# Designing a minibinder for chemotaxis protein methyltransferase

How can a small helical protein cover a surface where greasy side chains sit among charges and exposed backbone? Burying nonpolar groups is generally favorable, but polar groups stripped of water need new partners. This site on bacterial chemotaxis protein methyltransferase, built largely from loops, poses both demands.

Target sequence: MSDEEFRAIRDYINNQCGLYFDLPSKYLLEKRLSRRVHEHRLSSFKEYHYYLRYDKNSVDELNKITDILTTNETYFYREAYQLLAFKDEILPEIHAIKKDKKLTIWSAGCSTGEEPYTLAMLIILSNLFSDWRVEVVGSDISQRVLHAARRGIYSDSSFRTMPEEYKNRFFTKGDDGKFHVIDEVKEMVTFGKVNLLDSKMLNLIPSIDIIFCRNVIIYFDLETKKKVVENFYEKLNDAGYLLLGHSESLMSISTSFKLKHLKNDMVYQKPLIEDSLKVLKGGD

Starting binder, 88 residues: MDKLEELMLHLDRFIFNLKKSEKEGDSDGEFIVDRFISDIFEEIIKNFPEKERKEAFEKLKKRMVEKYPNDEFVKKFKKQYEKILKEQ

The predicted pose of the binder on its target:
Amino acid sequence: MSDEEFRAIRDYINNQCGLYFDLPSKYLLEKRLSRRVHEHRLSSFKEYHYYLRYDKNSVDELNKITDILTTNETYFYREAYQLLAFKDEILPEIHAIKKDKKLTIWSAGCSTGEEPYTLAMLIILSNLFSDWRVEVVGSDISQRVLHAARRGIYSDSSFRTMPEEYKNRFFTKGDDGKFHVIDEVKEMVTFGKVNLLDSKMLNLIPSIDIIFCRNVIIYFDLETKKKVVENFYEKLNDAGYLLLGHSESLMSISTSFKLKHLKNDMVYQKPLIEDSLKVLKGGD
Amino acid sequence: MDKLEELMLHLDRFIFNLKKSEKEGDSDGEFIVDRFISDIFEEIIKNFPEKERKEAFEKLKKRMVEKYPNDEFVKKFKKQYEKILKEQ
């Protein structure tokens, strides 16, 4: 893909879908769209750009690539080191600190639901919250993936990293040869359509202890990233956690979070009000 | 916190995450590295006057090499920095 071809496709995708790819992202766009070029029997990305703009099937193709560019394949127990930090380090801290016995977790951009269900399973395995009110909220902008998430039915491809004992504990194999999340886990998770850019929709969301937003914000432009992260900061309780994907950071986006070094992860944390006052006053 | 110390914290997290993700076989590694390096360069350009940018890059590079000797990400960062200097 030439730089000229990249700019033409980038600008069209941004204009039509709101997705942003800078020049360092050229290889990602090329990688994800190369199969589409082949399937349409096109010889170049220049021809693919023309197809996207002018072909009679362009609307269908634009919808297809929007799904390709915004929907990553996900799986249960993705990025296990972060999940170990969540279960063994973050959950015990919250359990020790909070007195209202309420745990609220938000999986923002949850796709087909593997993440919020994994979080619910890990809360059960922690054995810390059996007498607590626990709510895991899964959200996505796509109703299609949320319908799949609510069913909670998965093929073998969803389990490439999950320990076999967890799979046996939390799933039943149906007559369809697929794996069904057990009711104990499903009852902990609520799914809803949320546009992360809509501040009015966020007013309906309660205060959150932990936000997972993994592999989502990488596709937003900088101003959009700033707004989304500012909304997350506002929704988090003091000392609440924001977990991003391994490829995502708050660099250039926010200075409001502190970076906390845990054994298994380095995580962003909303400071306590007392910690914030120490920074403003030069600290003790 | 000075800007270089802030950038170093983000670098620490990114290098930690790269090492952890290599164990899981994530396929997006090259794109992610190139993007993060570009973001660091843009932060220095934004936050330092032109006369101070070379010194800021060199100080950041020195801190990275001291903390992560022979790290593959640090090698790529140095290579891309040298490429940018030649293109100016």
């Amino acid at each position: 893909m030439s730089d000229e071809e990249f700019r033409a496709i980038r600008d069209y995708i941004n204009n039509q879908c709101g997705l942003y790819f800078d020049l360092p992202s050229k290889y990602l766009l090329e990688k994800r769209l190369s199969r589409r070029v082949h399937e349409h029997r096109l010889s170049s990305f220049k021809e693919y750009h023309y197809y996207l703009r002018y072909d009679k099937n362009s609307v269908d193709e634009l919808n297809k690539i929007t799904d390709i560019l915004t929907t990553n394949e996900t799986y249960f127990y993705r990025e296990a080191y972060q999940l170990l930090a969540f279960k063994d380090e973050i959950l015990p801290e919250i359990h020790a600190i909070k007195k209202d016995k309420k745990l609220t977790i938000w999986s923002a951009g949850c796709s087909t639901g593997e993440e919020p269900y994994t979080l619910a399973m890990l809360i059960i395995l922690s054995n810390l919250f059996s007498d607590w009110r626990v709510e895991v909220v899964g959200s996505d902008i796509s109703q299609r993936v949320l319908h799949a998430a609510r069913r909670g039915i998965y093929s073998d491809s969803s389990f490439r990293t999950m320990p076999e004992e967890y799979k046996n504990r939390f799933f039943t194999k149906g007559d369809d040869g697929k794996f069904h999340v057990i009711d104990e886990v499903k009852e902990m998770v609520t799914f809803g359509k949320v546009n992360l850019l809509d501040s009015k929709m966020l007013n309906l969301i309660p205060s959150i202890d932990i936000i997972f937003c993994r592999n989502v914000i990488i596709y937003f432009d900088l101003e959009t990233k700033k707004k989304v992260v500012e909304n997350f900061y506002e929704k988090l309780n003091d000392a609440g956690y924001l977990l991003l994907g391994h490829s995502e950071s708050l660099m250039s986006i926010s200075t409001s979070f502190k970076l906390k070094h845990l054994k298994n992860d380095m995580v962003y944390q909303k400071p306590l009000i007392e910690d914030s006052l120490k920074v403003l006053k030069g600290g003790d | 916190m000075d800007k270089l110390e802030e950038l170093m914290l983000h670098l620490d997290r990114f290098i930690f995450n790269l090492k952890k993700s290599e164990k899981e076989g994530d396929s997006d590694g090259e794109f992610i590295v190139d993007r993060f390096i570009s973001d660091i360069f843009e932060e220095i350009i934004k936050n330092f006057p032109e006369k101070e940018r070379k010194e800021a890059f060199e100080k950041l590079k020195k801190r990275m090499v001291e903390k992560y000797p022979n790290d593959e990400f640090v090698k790529k960062f140095k290579k891309q920095y040298e490429k940018i200097l030649k293109e100016q």

The binder initially meets the target through helix 1, helix 2 and the loop between them. Each round edits the baseline, the best design so far. All structures and binding effects here are computed, not measured.

## Round 1: Phe16Val + Lys20Leu

This variant is predicted to be a poorer binder. On binder helix 1, Phe16 rests against the target's Asn264, Asp265 and Met266, whereas the smaller valine finds no lasting partner. Leu20 still touches target Tyr81, as lysine does. Lost aromatic packing is a plausible cause, although the two edits are not separated. Neither is kept.

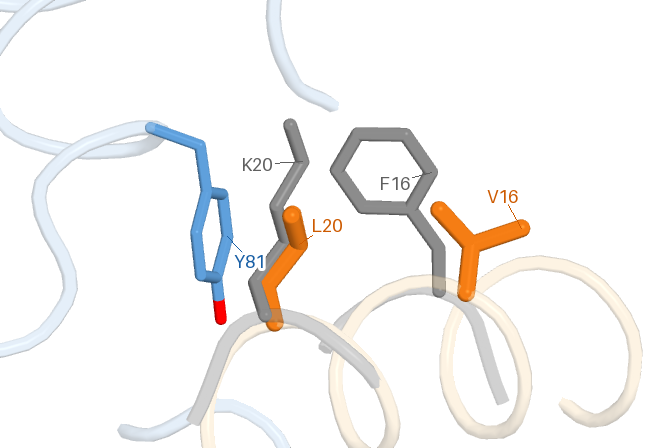
Phe16Val + Lys20Leu near target Tyr81, with the old binder overlaid on the new pose, old side chains gray, new ones orange and target residues blue. Throughout, dashed lines are the polar contacts of just the one model drawn; the text follows the consensus of the predictions, so the two can differ.

## Round 2: Asn17Lys

Bearing Asn17Lys, the binder is expected to bind more strongly. Asparagine at this helix 1 position hydrogen-bonds to target Tyr81 and lies against target His246. Lysine preserves both interactions and adds a salt bridge to target Asp265, so its longer reach probably explains the gain. This becomes the baseline.

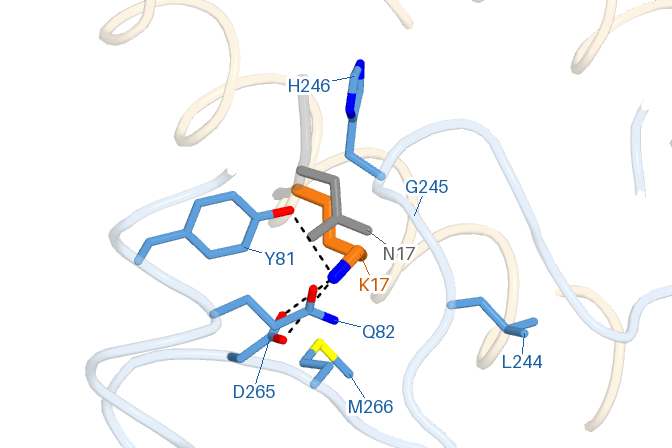
Asn17Lys among target Tyr81, His246, Asp265 and Met266.

## Round 3: Leu9Ala + Lys20Ser + Glu24Phe + Glu43Leu

The predicted effect is much weaker binding. In the baseline, binder Leu9 grazes target Leu259, binder Lys20 meets target Tyr81, and the two glutamates hydrogen-bond to the target: Glu24 to the backbone of Glu79 and Ala80, Glu43 to Ser252. Nonpolar side chains cannot make those bonds, but the variant cannot be placed reliably, so the cause remains uncertain. The edits are dropped.

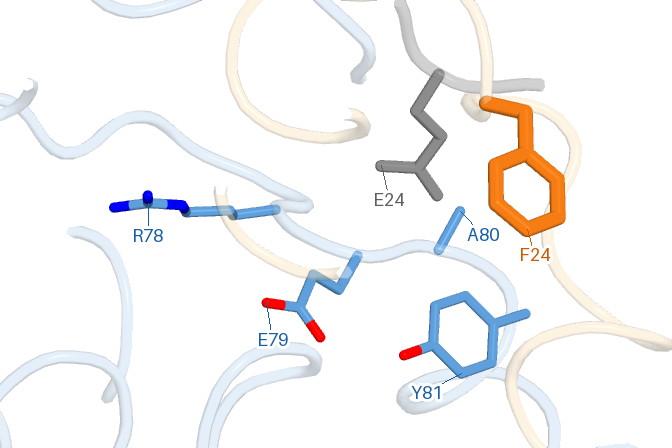
Glu24Phe, overlaid on the earlier design's pose, beside target Arg78, Glu79, Ala80 and Tyr81.

## Round 4: Ser21Met

Ser21Met is modelled as roughly equivalent to the baseline. Serine and methionine both touch target His246 from helix 1, and the larger side chain finds no additional partner. Serine stays.

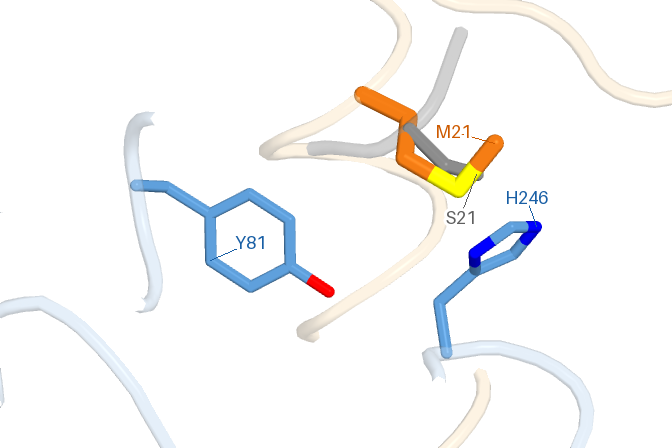
Ser21Met beside target Tyr81 and His246.

## Round 5: Lys17Gln

With Lys17Gln, predicted binding strength is about unchanged. Glutamine lies against target Tyr81 and His246 and replaces the salt bridge to target Asp265 with a hydrogen bond. This suggests that a donor long enough to reach the carboxylate suffices, even without a positive charge. The baseline retains lysine.

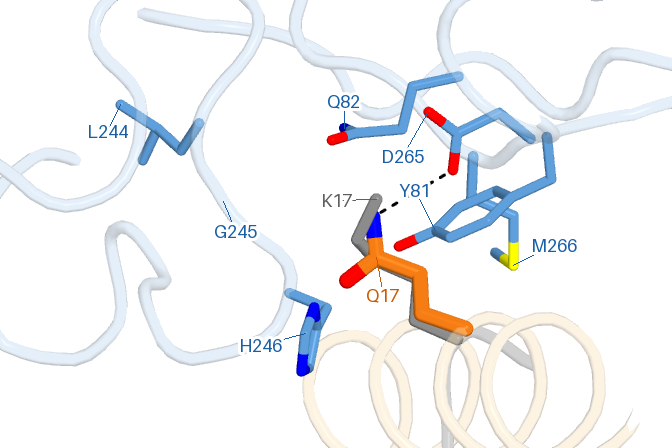
Lys17Gln among target Tyr81, His246 and Asp265.

## Round 6: His10Ser + Arg13Leu

Binding is expected to become much weaker with this pair. On binder helix 1, Ser10 still touches target Met251 but lacks histidine's hydrogen bond and packing with target Tyr268. Binder Leu13 retains the target's Met266 and Tyr268 as neighbors, yet loses arginine's contact with Leu259 and its bond to the Glu248 backbone. Shortening these polar side chains probably costs both bonding and fit, in unknown shares. Both edits are discarded.

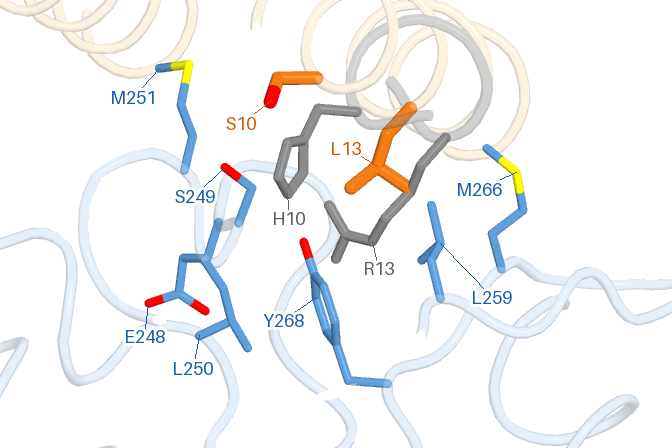
His10Ser + Arg13Leu facing target Glu248, Met251, Leu259, Met266 and Tyr268.

## Round 7: Lys83Ile

The Lys83Ile variant is computed to be a weaker binder. Neither side chain at this helix 4 position steadily engages the target. Elsewhere, target Met251 exchanges binder Leu7 for binder Glu43, and binder Phe31 picks up target Ile218. These contacts do not clearly explain the decline. The baseline stands.

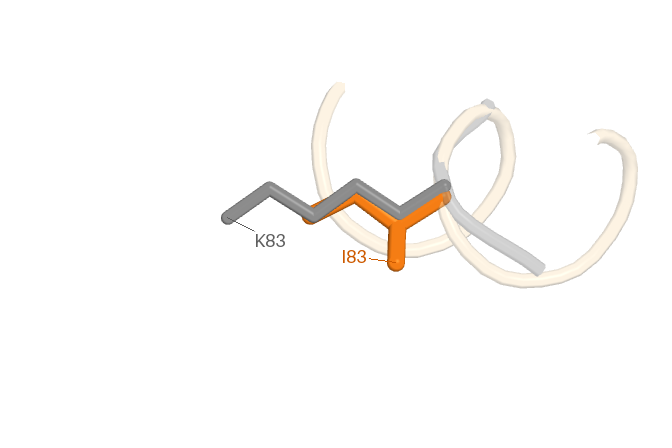
Lys83Ile, with the old binder overlaid on the new pose and no target residue near enough to draw.

## Round 8: Lys17Glu

Carrying Lys17Glu, the binder is predicted to bind far less strongly. Glutamate still touches target His246 but loses the links to target Tyr81 and Asp265. The pose shifts, and binder Arg13 leaves the target's Glu248, Leu259 and Tyr268 to pair with Asp265. Since neutral glutamine is tolerated, the likely trouble is a negative group that repels Asp265 and cannot donate a hydrogen bond. Lysine stays.

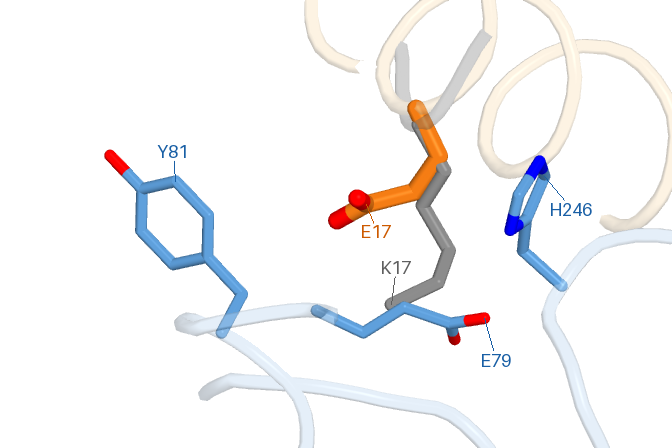
Lys17Glu near target Glu79, Tyr81 and His246, with the old binder overlaid on the new pose.

## Round 9: Asp28Tyr + Glu43Thr

The expected effect is weaker binding. In the binder loop, Tyr28 gives up aspartate's salt bridge to target Lys31 and settles against target His246, which loses contact with binder Ser21. On binder helix 2, Thr43 preserves the hydrogen bond to target Ser252. The loop change looks more disruptive, but neither edit is isolated. Neither is kept.

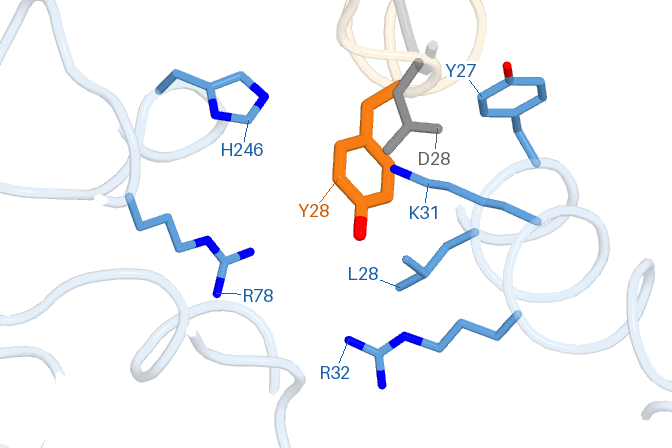
Asp28Tyr with target Leu28, Lys31, Arg78 and His246.

## Round 10: Ser21Met + Glu30Asp

This variant is modelled as an improved binder. Where serine touches only target His246, methionine now also reaches target Glu79 and Tyr81. Position 30, on binder helix 2, has no steady target partner before or after. Because Ser21Met alone is neutral, Glu30Asp probably contributes indirectly, by itself or together with methionine. Both enter the baseline.

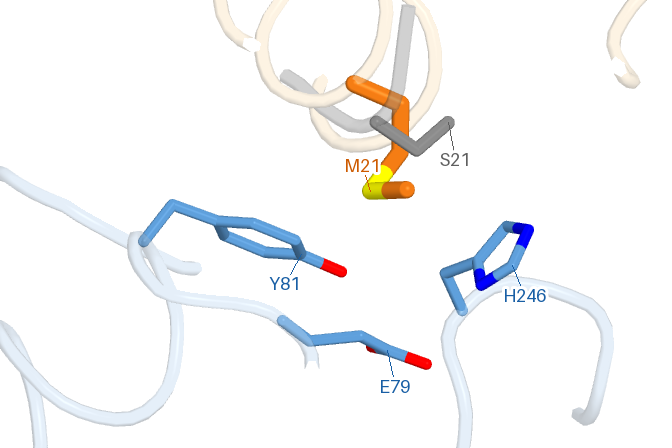
Ser21Met against target Glu79, Tyr81 and His246.

## Round 11: Asp26Glu + Gly29Asp + Asp71Pro + Lys83Ile

With these edits, the binder is predicted to bind more strongly. In the baseline's loop, Asp26 has no stable partner. Glutamate, one methylene longer, hydrogen-bonds to the target's Tyr75 and the backbone of Glu79 and Ala80, and touches its Thr161. The pose shifts: binder Ile83 now meets target Leu23 and Pro24, binder Phe14 gains target His246 and Ser247, and binder Arg13 releases target Glu248 and Tyr268. Binder positions 29 and 71 remain without steady contacts.

Lys83Ile alone is unfavorable, so its value may depend on the pose. The credit belongs to the set, and all four edits are carried forward.

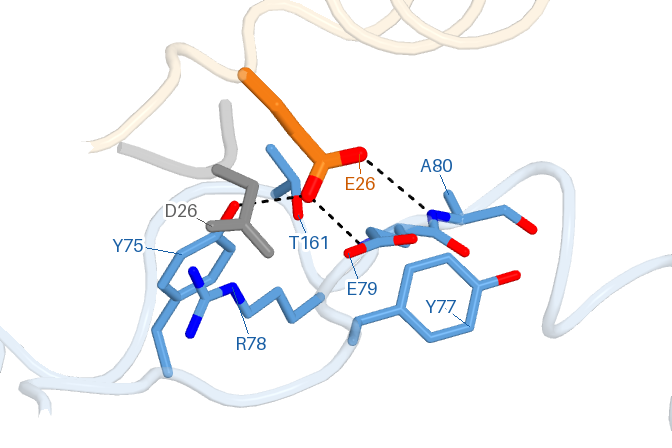
Asp26Glu near target Tyr75, Glu79, Ala80 and Thr161, with the old binder overlaid on the new pose.

## Round 12: Asp34Val

The computed effect of Asp34Val is weaker binding. Aspartate on helix 2 hydrogen-bonds to target Tyr27, while valine merely brushes that residue and target Pro24. Such marginal packing apparently cannot repay the lost bond. Aspartate stays.

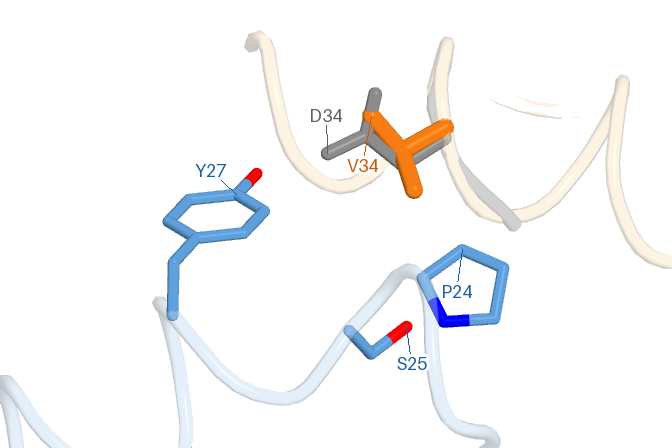
Asp34Val beside target Pro24, Ser25 and Tyr27.

## Round 13: Lys17Phe + Ile32Asp + Arg35Met + Ile83Trp

This variant is predicted to be a severely compromised binder. The edits remove the charges that pair binder Lys17 with target Asp265 and binder Arg35 with target Asp22. They also put a charge where binder Ile32 meets target Asn215, and a bulky ring where binder Ile83 meets target Leu23 and Pro24. Any of these could hurt, and no trustworthy pose emerges to distinguish them. The baseline stands.

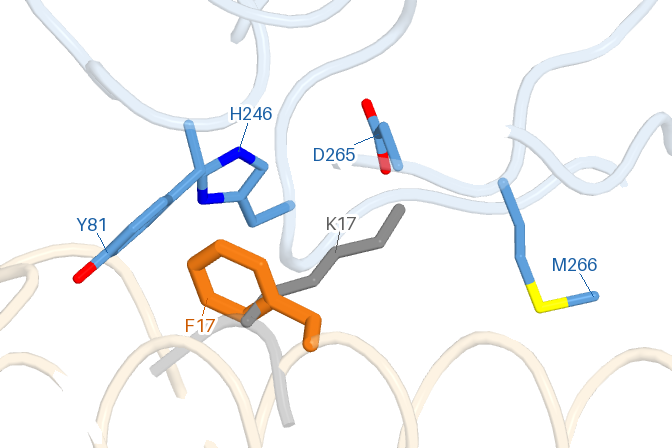
Lys17Phe with target Tyr81, His246, Asp265 and Met266.

## Round 14: Asp39Met + Ile40Leu

Bearing this pair, the binder is expected to bind less strongly. On binder helix 2, Asp39 forms a salt bridge with target Lys225, whereas methionine only skims target Ser247. Neither residue at binder position 40 holds a target contact. The lost charge pair is a plausible cause, though Ile40Leu could affect the binder's own packing. Both edits are dropped.

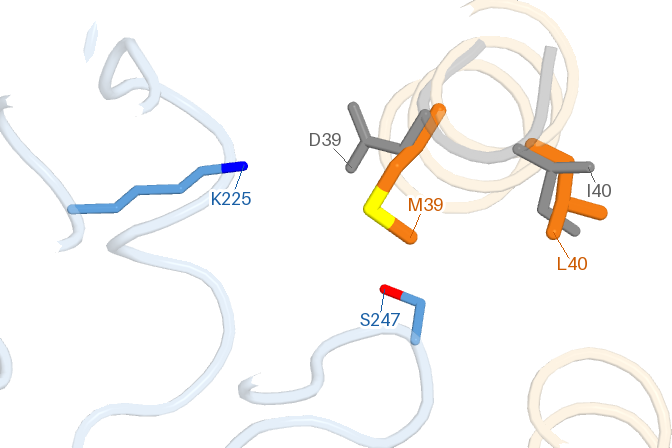
Asp39Met + Ile40Leu near target Lys225 and Ser247.

## Round 15: Ser38Thr

Ser38Thr is predicted to weaken binding. Both hydroxyls hydrogen-bond from helix 2 to target Asp22, and threonine adds packing there. Elsewhere, binder Ile84 loses target Pro24, while binder Arg35 gains a bond to the target's Ile218 backbone. The contacts give no clear explanation, although a beta-branched residue may fit this helix less well. Serine stays.

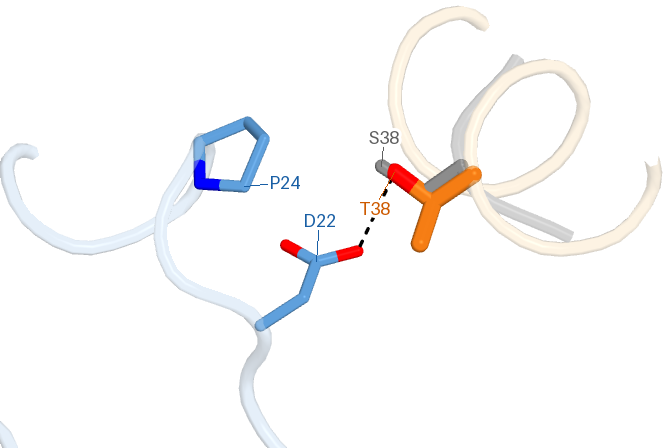
Ser38Thr beside target Asp22 and Pro24.

## Round 16: Asp39Met

Asp39Met alone is modelled as a poorer binder. The salt bridge to target Lys225 again disappears, and methionine makes only glancing contact with target Met251. This edit is therefore unfavorable without Ile40Leu, supporting the inference that the charge pair matters. It is not kept.

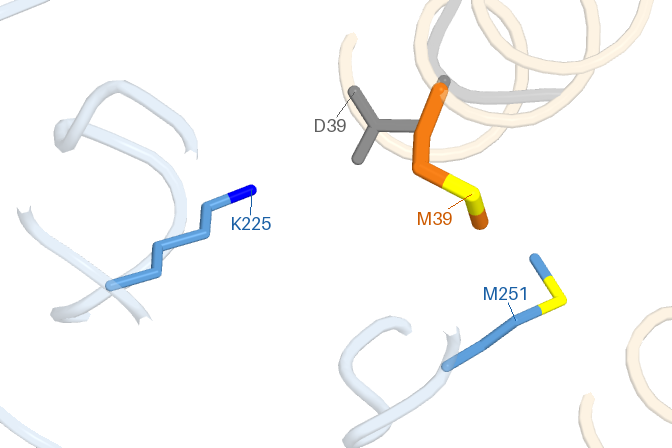
Asp39Met near target Lys225 and Met251.

## What this target wants from a binder

The best design is the baseline from round 11, predicted to bind far better than the start. It carries Asn17Lys + Ser21Met + Asp26Glu + Gly29Asp + Glu30Asp + Asp71Pro + Lys83Ile.

Final sequence: MDKLEELMLHLDRFIFKLKKMEKEGESDDDFIVDRFISDIFEEIIKNFPEKERKEAFEKLKKRMVEKYPNPEFVKKFKKQYEIILKEQ

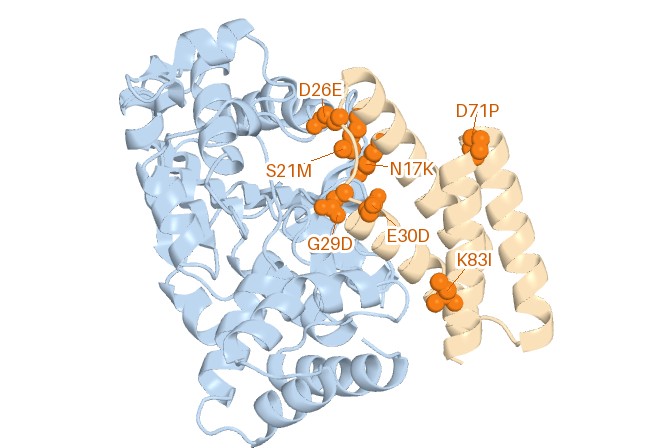
The final complex, with the target pale blue, the binder pale orange and side chains that differ from the start as orange spheres.

On binder helix 1, the predictions most clearly favor a long hydrogen-bond donor at position 17, lysine or glutamine, reaching target Asp265. Around it, large binder side chains cover the surface: His10 on target Met251, Arg13 and Phe16 on target Met266, and Met21 against target Tyr81 and His246. Support for these comes from combined edits.

In the binder loop, the favored design uses Glu26 to bond with target Tyr75 and the nearby backbone. On helix 2, the predictions favor small polar residues with specific partners: Asp34 for target Tyr27, Ser38 for target Asp22 and Asp39 for target Lys225. Binder Arg35 also pairs with target Asp22. Binder Phe31, never edited, fills a nonpolar patch that includes target Leu28, Ile218 and Tyr219, and in the final pose binder Ile83 covers target Leu23 and Pro24.

The predictions disfavor a negative charge at binder position 17, nonpolar replacements at 34 and 39, and threonine at 38. Combinations that shrink the large helix 1 residues or remove several polar partners also fare poorly. Overall, they favor adding packing while keeping the target's polar groups paired.